Q: How can a binder cover a surface where hydrophobic side chains lie among charged ones, without burying a charge unpaired? That is the problem posed by this site on the putative transcriptional regulatory protein FixJ from Parasutterella.

The target sequence: MLIRIVDDDEDLAESLKFLLEPEGWKVVSYLSAEDYLKSDAPSVEGCLLLDIRMPGLSGLELQEKMKERGWEVPIIFLTGHGDVDVAVQAMKFGAYDFLQKPVKAERLIQAISSVASILKEKRDYGASLEYWYKKFQLLTDRERSVTILASQGLLNQEISERLNISTRTVHTHRLNSYKKLDVHSTSDLAPIAALYRSRKITL

The starting nanobody: QVQLVETGGGLVQPGGSLRLSCTASGFISKLLLATWYRQAPGKQRELVAVILAKDGATNYTDSVRGRFTISRDNTKNMVYLQMNSLKPEDTAVYYCNVNFSSSWGQGTQVTVSS

This is the structural model for those sequences.
């Protein structure tokens, strides 16, 4: 798995390489978002450790340009002091995680390992995830929300409270969703949970 | 490099109002989010407000919630901060920022005193 680092702090990039290479990952670094965009092969499986505030294109701007190009490399943002609350709002743009500087080794390895697990699920489910994604698009907005929450193990009461609708309404949406997906139990929603964890669908 | 110019600061009595403006020019990307920060003497710069371009969602630090309103004008690359019910504790230099740019303007001074 390829770990890409985009950060204008060369000393930090070298420290992260030293930390990560013993885990068996290949690590490459770029000192700017522009250099990254010119040099990466985004089809190479892995993730991107991305400094959010850099000269030139910021990390958020790089993420947007990657989206415009159809680049789907999972992003973990690196944030400085004072930017954490704003960075959490930027999660709406599809980041997989945020790490506050100074970066702790255990947290970094956990975040990357979580991405690796998600990528493994994507490989293992392959064409079936595309099939489920297309079926999921046939649901109404309310059916989608209810189905995602059900796939996460929430009970009808908990879904009702989260979405501010009656438990009878939750039951109706759940029944309609199960018919459209051709499923019979909550355990049959594992592909929906996988789509949600991989950020292919959102609440 | 984006260039940021803050205006609208001044001296105001407690309970008063000010409207800050931010002009962003030299964009190399579209506006994705905008923020206001403030910095009092001897303190670190702190977040005041954020607005997301995607859906217009806003958030505020607790000390200004209900008194300050962030807004934007999409057609003019303008960001605003309406500040009502001003308190001496709001005295600071106010800075805008866009897209987590590493570029900063000079800021605009807000002073609240009797």
């Amino acid at each position: 798995m390829l770990i890409r680092i985009v950060d204008d702090d060369e000393d930090l990039a070298e420290s992260l390489k030293f930390l990560l290479e013993p885990e068996g990952w290949k690590v490459v670094s770029y000192l700017s978002a522009e250099d990254y965009l010119k040099s990466d092969a985004p089809s190479v499986e892995g993730c991107l450790l991305l400094d959010i505030r850099m000269p030139g294109l910021s990390g958020l701007e790089l993420q947007e340009k990657m989206k415009e190009r159809g680049w789907e490399v999972p992003i973990i943002f690196l944030t400085g002091h004072g930017d954490v609350d704003v960075a959490v709002q930027a999660m709406k743009f599809g980041a997989y995680d945020f790490l506050q500087k100074p970066v702790k080794a255990e947290r970094l390895i956990q975040a990357i390992s979580s991405v690796a697990s998600i990528l493994k699920e994507k490989r293992d489910y392959g064409a079936s995830l595309e099939y489920w994604y297309k079926k999921f698009q046939l649901l109404t907005d309310r059916e989608r929300s209810v189905t995602i929450l059900a796939s996460q193990g929430l009970l009808n009461q908990e879904i009702s409270e989260r979405l501010n609708i009656s438990t009878r309404t939750v039951h109706t949406h759940r029944l309609n969703s199960y018919k459209k997906l051709d499923v019979h139990s909550t355990s049959d929603l594992a592909p929906i949970a996988a789509l949600y964890r991989s950020r292919k669908i959102t609440l | 490099q984006v260039q940021l110019v803050e205006t609208g600061g001044g001296l105001v009595q407690p309970g008063g109002s000010l409207r800050l403006s931010c002009t962003a020019s030299g964009f190399i990307s579209k506006l994705l989010l905008a923020t206001w920060y403030r910095q009092a003497p001897g303190k670190q710069r702190e977040l005041v407000a954020v607005i997301l371009a995607k859906d217009g969602a806003t958030n505020y630090t607790d000390s200004v919630r209900g008194r300050f309103t962030i807004s934007r004008d999409n057609t003019k690359n303008m960001v605003y901060l309406q500040m009502n019910s001003l308190k001496p504790e709001d005295t600071a230099v106010y800075y805008c920022n866009v897209n987590f740019s590493s570029s900063w303007g000079q800021g605009t001074q807000v002073t609240v005193s009797s």

A: Target Leu60, Val86 and Phe93 offer nonpolar surface, while Arg53, Glu61, Glu64 and Lys92 need partners or water. All structures and outcomes here are computed predictions, untested by experiment. Numbering runs sequentially along each chain, not by an antibody scheme.

Q: The starting nanobody is the first template. Is swapping its leucine 52 to asparagine and alanine 57 to serine predicted to lose affinity?

A: No, it gains predicted affinity, and this mutant becomes the template. In CDR2, Leu52 lies against target Lys92 and Phe93. Asn52 keeps Phe93 and hydrogen-bonds to the backbone of target Gln89, while Ser57 bonds to Gln89 and Lys92, where alanine only grazes the lysine. This edge seems to suit small polar groups.

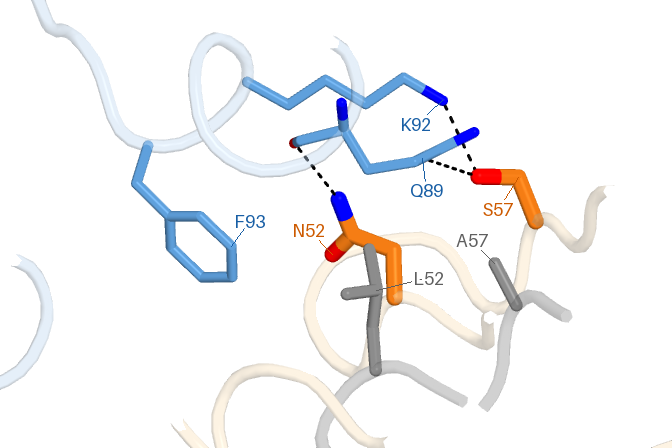
Leucine 52 to asparagine and alanine 57 to serine by target Gln89, Lys92 and Phe93, with old side chains gray, new ones orange and the target blue. Throughout, dashed lines are the polar contacts of just the one model drawn; the text follows the consensus of the predictions, so the two can differ.

Q: How would you classify leucine 31 to isoleucine with phenylalanine 100 to isoleucine?

A: Affinity-enhancing in the prediction, so both swaps enter the template. Position 31 has no lasting target contact either way. In CDR3, Ile100 keeps the ring's contacts with target Ile52, Arg53, Leu60 and Val86, giving up Asp83 and Ala90. A compact branched chain may fit this hydrophobic patch better, though neither swap is tested alone.

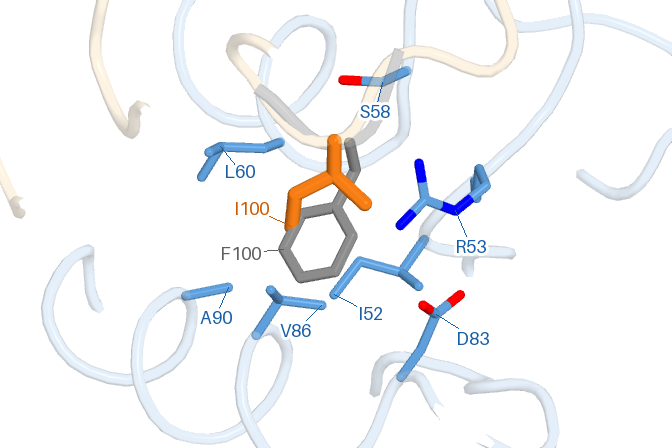
Phenylalanine 100 to isoleucine among target Ile52, Arg53, Leu60 and Val86.

Q: Is isoleucine 100 to phenylalanine with serine 102 to proline a poorer predicted binder than the template?

A: Yes, far poorer in the model. The ring regains target Asp83 and Ala90, but binder Tyr37 loses its hydrogen bond to target Arg53. Proline still touches target Met54 but cannot donate serine's hydrogen bond to that backbone. The template stays.

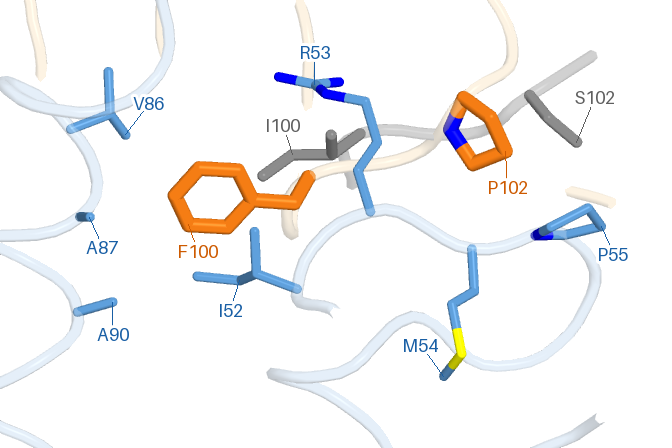
Isoleucine 100 to phenylalanine and serine 102 to proline near target Arg53, Met54 and Val86.

Q: Does leucine 32 to glutamine with serine 101 to aspartate lose predicted affinity?

A: Yes, a large loss is predicted, with no reliable placement on the target. In CDR1, Leu32 covers target Leu60, Glu64 and Phe93, a largely nonpolar spot that probably suits an amide poorly. Ser101 bonds to target Arg53 through its backbone, so aspartate's effect is harder to judge.

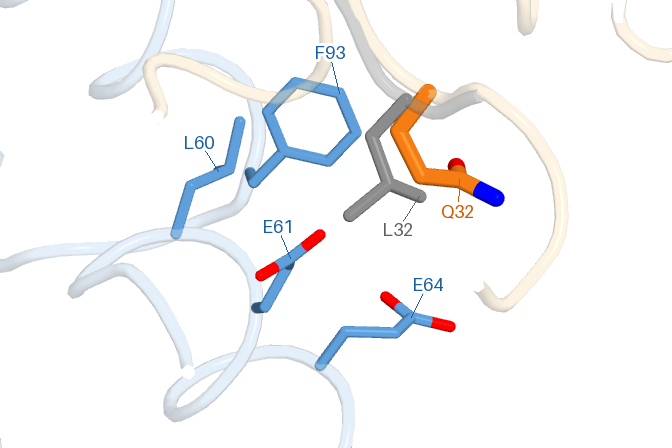
Leucine 32 to glutamine, laid onto the template's pose, by target Leu60, Glu64 and Phe93.

Q: Where does leucine 33 to valine with asparagine 99 to glycine fall?

A: It is strongly affinity-reducing in the model, and its pose is uncertain. Leu33 reaches target Leu60 and Gln89, which valine may be too short to do. Asn99 hydrogen-bonds to target Glu61 and, through its backbone, to Ser58. Glycine removes the amide and could loosen CDR3.

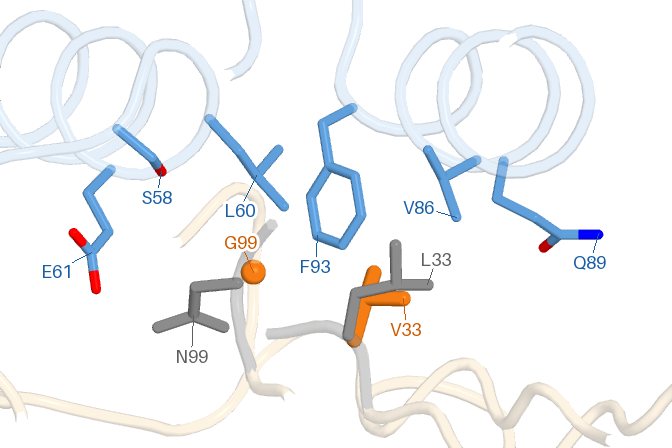
Leucine 33 to valine and asparagine 99 to glycine, overlaid on the template's pose, near target Ser58, Leu60, Glu61 and Gln89.

Q: Is phenylalanine 27 to tryptophan with isoleucine 100 to leucine expected to bind more poorly?

A: Yes, it is a much poorer predicted binder. Phe27 only brushes target Leu57, and tryptophan finds no lasting partner. Leu100 keeps target Ile52, Arg53 and Val86 but loses Leu60. Shape may matter here as well as hydrophobicity, although the tryptophan could also contribute.

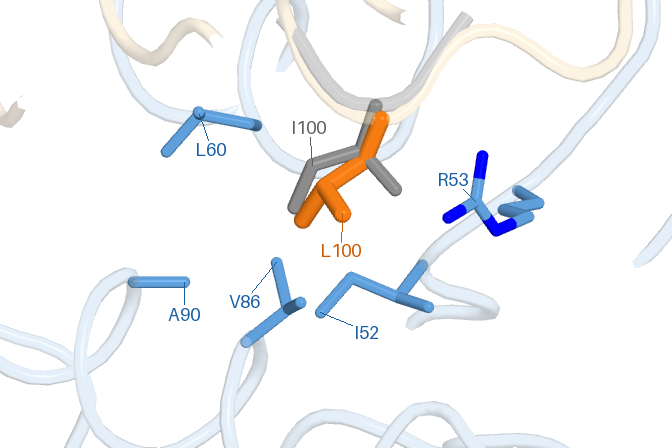
Isoleucine 100 to leucine among target Ile52, Arg53, Leu60 and Val86.

Q: Does asparagine 97 to aspartate with asparagine 99 to arginine cost affinity?

A: Yes, predicted affinity falls sharply, and no dependable pose emerges. Asn97 sits at the fringe of target Arg53 and Asn99 bonds to target Glu61, so the new charges look complementary. Salt bridges need suitable geometry, however, and arginine may be too long for this position.

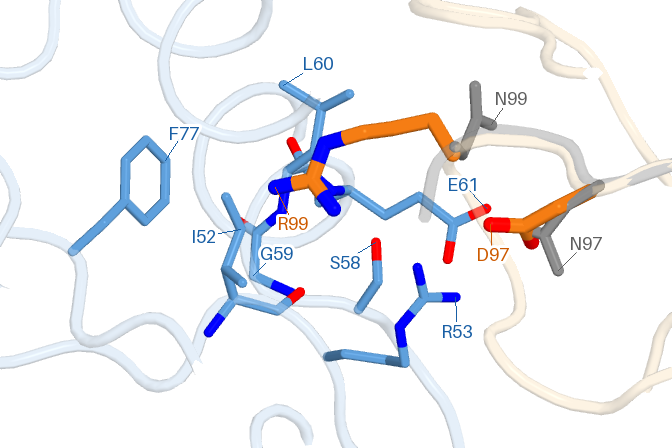
Asparagine 97 to aspartate and asparagine 99 to arginine, placed on the template's pose, near target Arg53, Ser58 and Glu61.

Q: How do you class asparagine 97 to tryptophan with asparagine 99 to tyrosine?

A: Heavily affinity-reducing by prediction, again without a trustworthy pose. Large rings replace small amides beside target Arg53 and Glu61, and may crowd them. With glycine, arginine and tyrosine all faring badly at 99, asparagine's size and bonding seem important, though each comes with another swap.

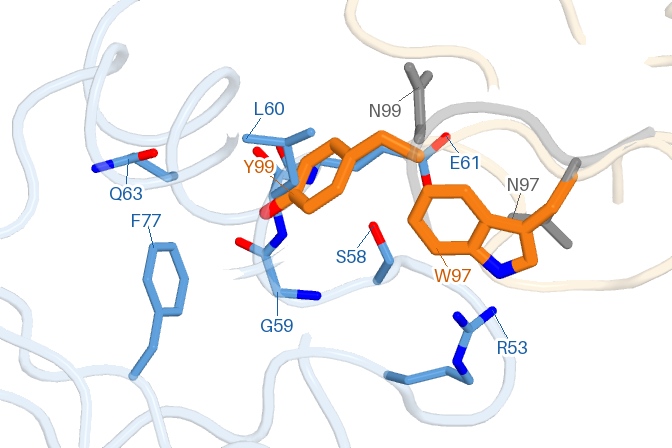
Asparagine 97 to tryptophan and asparagine 99 to tyrosine, set on the template's pose, near target Arg53, Ser58 and Glu61.

Q: Is lysine 30 to asparagine with leucine 32 to isoleucine a poorer binder?

A: Yes, it is predicted to be poorer. Lys30 forms a salt bridge with target Glu64, whereas asparagine makes no stable contact. Ile32 keeps leucine's partners and adds target Glu61. The missing bridge is a plausible cause, though binder Asn52 also loses its bonds to target Gln89.

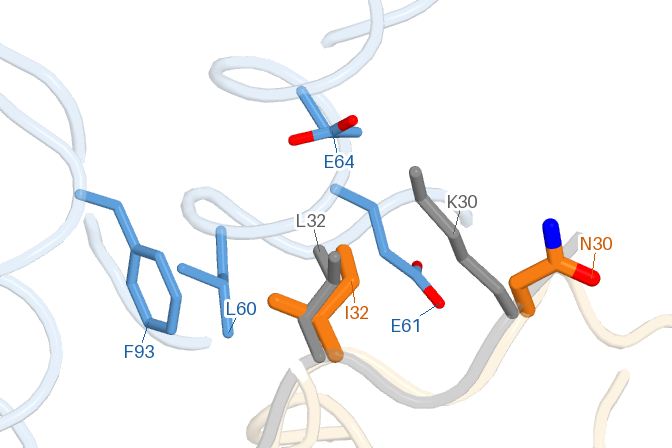
Lysine 30 to asparagine and leucine 32 to isoleucine by target Leu60, Glu61, Glu64 and Phe93.

Q: Is affinity lost with aspartate 55 to serine and serine 102 to aspartate?

A: Yes, the model predicts a steep drop and cannot place the binder convincingly. Serine cannot replace Asp55's salt bridge to target Lys92. At 102, a carboxylate replaces the hydroxyl beside the backbone of target Met54, where a hydrogen-bond donor may be needed.

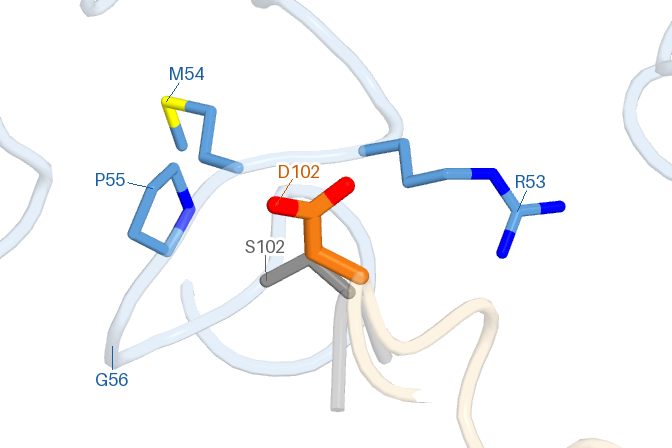
Serine 102 to aspartate near target Arg53, Met54 and Pro55.

Q: How would you classify asparagine 52 to glutamine with lysine 54 to tryptophan?

A: Markedly affinity-reducing, as computed. Gln52 touches target Gln89 but loses asparagine's hydrogen bonds to it and the contact with Phe93, perhaps because it is too long. Trp54 removes a like charge near target Lys67 and keeps Phe93, but loses Lys92. Binder Ser57's bond to that lysine also goes.

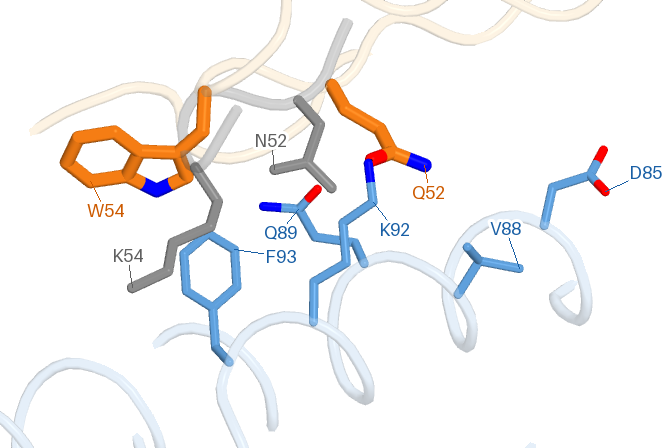
Asparagine 52 to glutamine and lysine 54 to tryptophan by target Gln89, Lys92 and Phe93.

Q: Does aspartate 55 to asparagine with isoleucine 100 to phenylalanine make a poorer binder?

A: Yes, a far poorer one in the prediction. Neutral Asn55 loses the salt bridge and hardly reaches target Lys92. Phe100 again adds target Asp83 and Ala90, and binder Tyr37 again loses its bond to target Arg53. That repetition suggests the ring disturbs its neighbours.

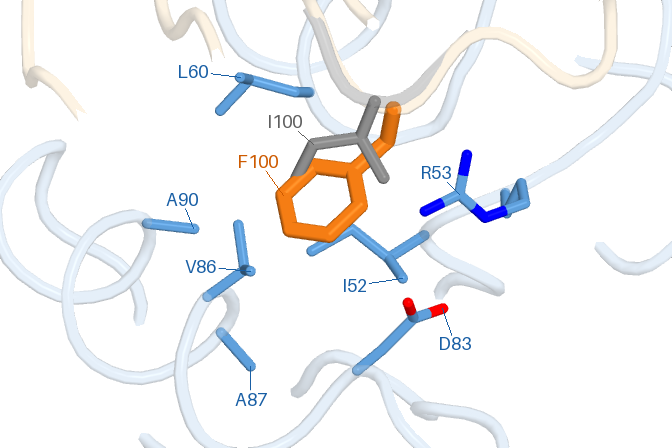
Isoleucine 100 to phenylalanine among target Arg53, Asp83, Val86 and Ala90.

Q: Does threonine 35 to serine with valine 50 to threonine lose affinity?

A: No, predicted affinity rises, and this mutant becomes the template. Thr35 only skims target Val86, and serine has no persistent contact. Val50 rests on target Gln89, while threonine lightly touches it and Val86. Binder Leu33 also leaves target Leu60. These contacts do not explain the gain.

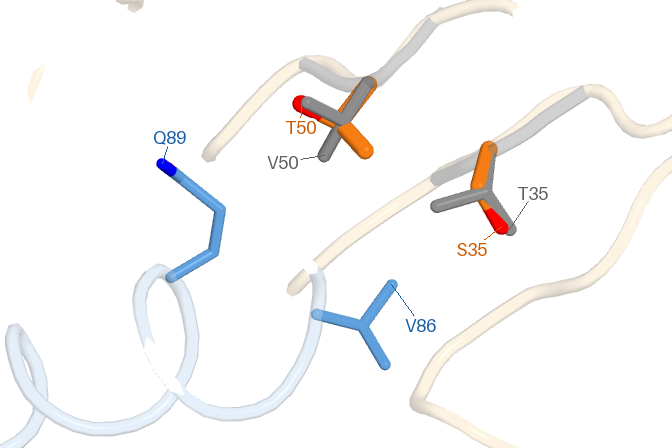
Threonine 35 to serine and valine 50 to threonine near target Val86 and Gln89, with the old binder laid onto the new pose.

Q: Which class fits serine 57 to asparagine with isoleucine 100 to lysine?

A: Affinity-reducing, by a wide predicted margin and with the pose in doubt. Lysine would bring a positive charge among target Ile52, Leu60 and Val86, next to positive Arg53, which is probably costly. Asparagine may also disturb Ser57's hydrogen bond to target Lys92.

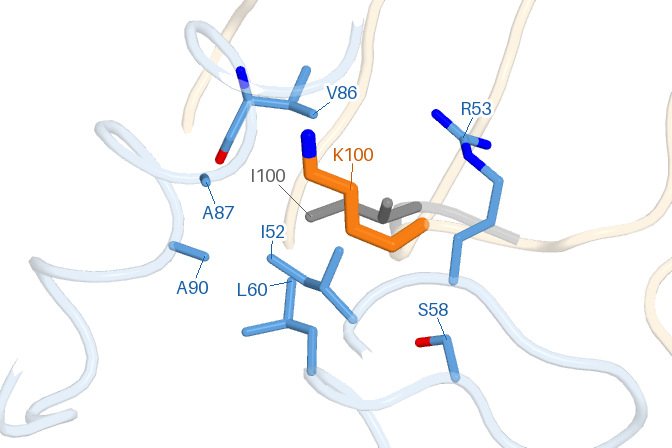
Isoleucine 100 to lysine, laid onto the template's pose, among target Ile52, Arg53, Leu60 and Val86.

Q: Is leucine 32 to glutamate with leucine 33 to valine a poorer binder than the template?

A: Yes, it is predicted to be much poorer, and no credible arrangement is found. Glutamate would put a charge against target Leu60 and Phe93, close to the like charge of Glu64. Valine shortens the side chain that now meets target Val86 and Gln89.

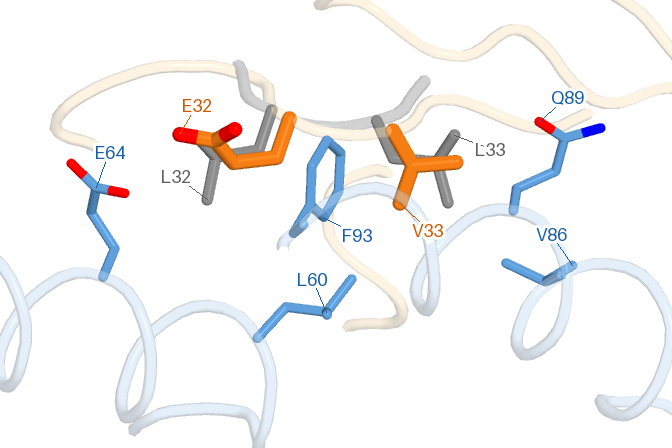
Leucine 32 to glutamate and leucine 33 to valine near target Leu60, Glu64, Val86 and Phe93.

Q: Does asparagine 52 to proline with alanine 53 to isoleucine lose affinity?

A: Yes, predicted affinity is lost. Ile53 reaches target Phe93, which alanine does not, and Pro52 keeps touching that ring. But asparagine's hydrogen bonds to target Gln89 disappear, as does binder Asp55's salt bridge to target Lys92. The added packing apparently cannot make up for them.

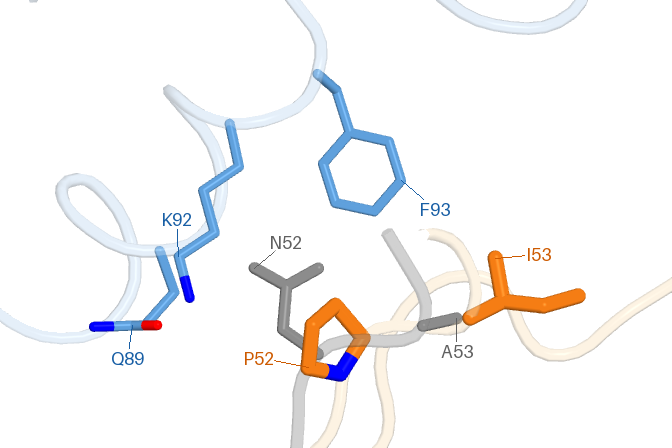
Asparagine 52 to proline and alanine 53 to isoleucine by target Gln89, Lys92 and Phe93.

Q: Which design comes out best overall?

A: The template carrying Ile31, Ser35, Thr50, Asn52, Ser57 and Ile100. It is predicted to bind far better than the starting nanobody, with a confidently modelled interface.

Its sequence: QVQLVETGGGLVQPGGSLRLSCTASGFISKILLASWYRQAPGKQRELVATINAKDGSTNYTDSVRGRFTISRDNTKNMVYLQMNSLKPEDTAVYYCNVNISSSWGQGTQVTVSS

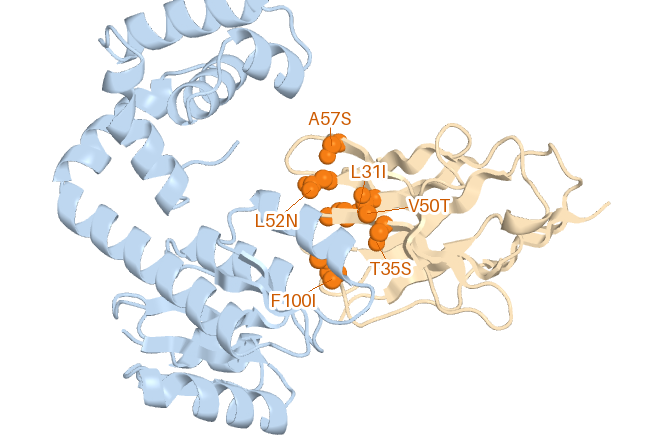
The final complex, with the target pale blue, the binder pale orange and side chains that differ from the start as orange spheres.

Q: What does this target want from a binder?

A: The predictions favor an aliphatic centre: binder Ile100 against target Ile52, Leu60 and Val86, Leu32 over Leu60 and Phe93, and Leu33 on Val86 and Gln89. Around it they favor small hydrogen-bonding residues, with binder Asn52 at target Gln89, Ser57 at Lys92, Asn99 at Glu61 and Ser102 at the Met54 backbone. Binder Tyr37, Asn97 and the Ser101 backbone hold target Arg53, while binder Lys30 and Asp55 pair with target Glu64 and Lys92.

Because the swaps come in pairs, lessons about single positions remain inferences. The predictions argue against polar or charged side chains at binder 32, a ring or charge at 100, shortening 33, replacing the asparagines at 52 and 99, and giving up either salt bridge.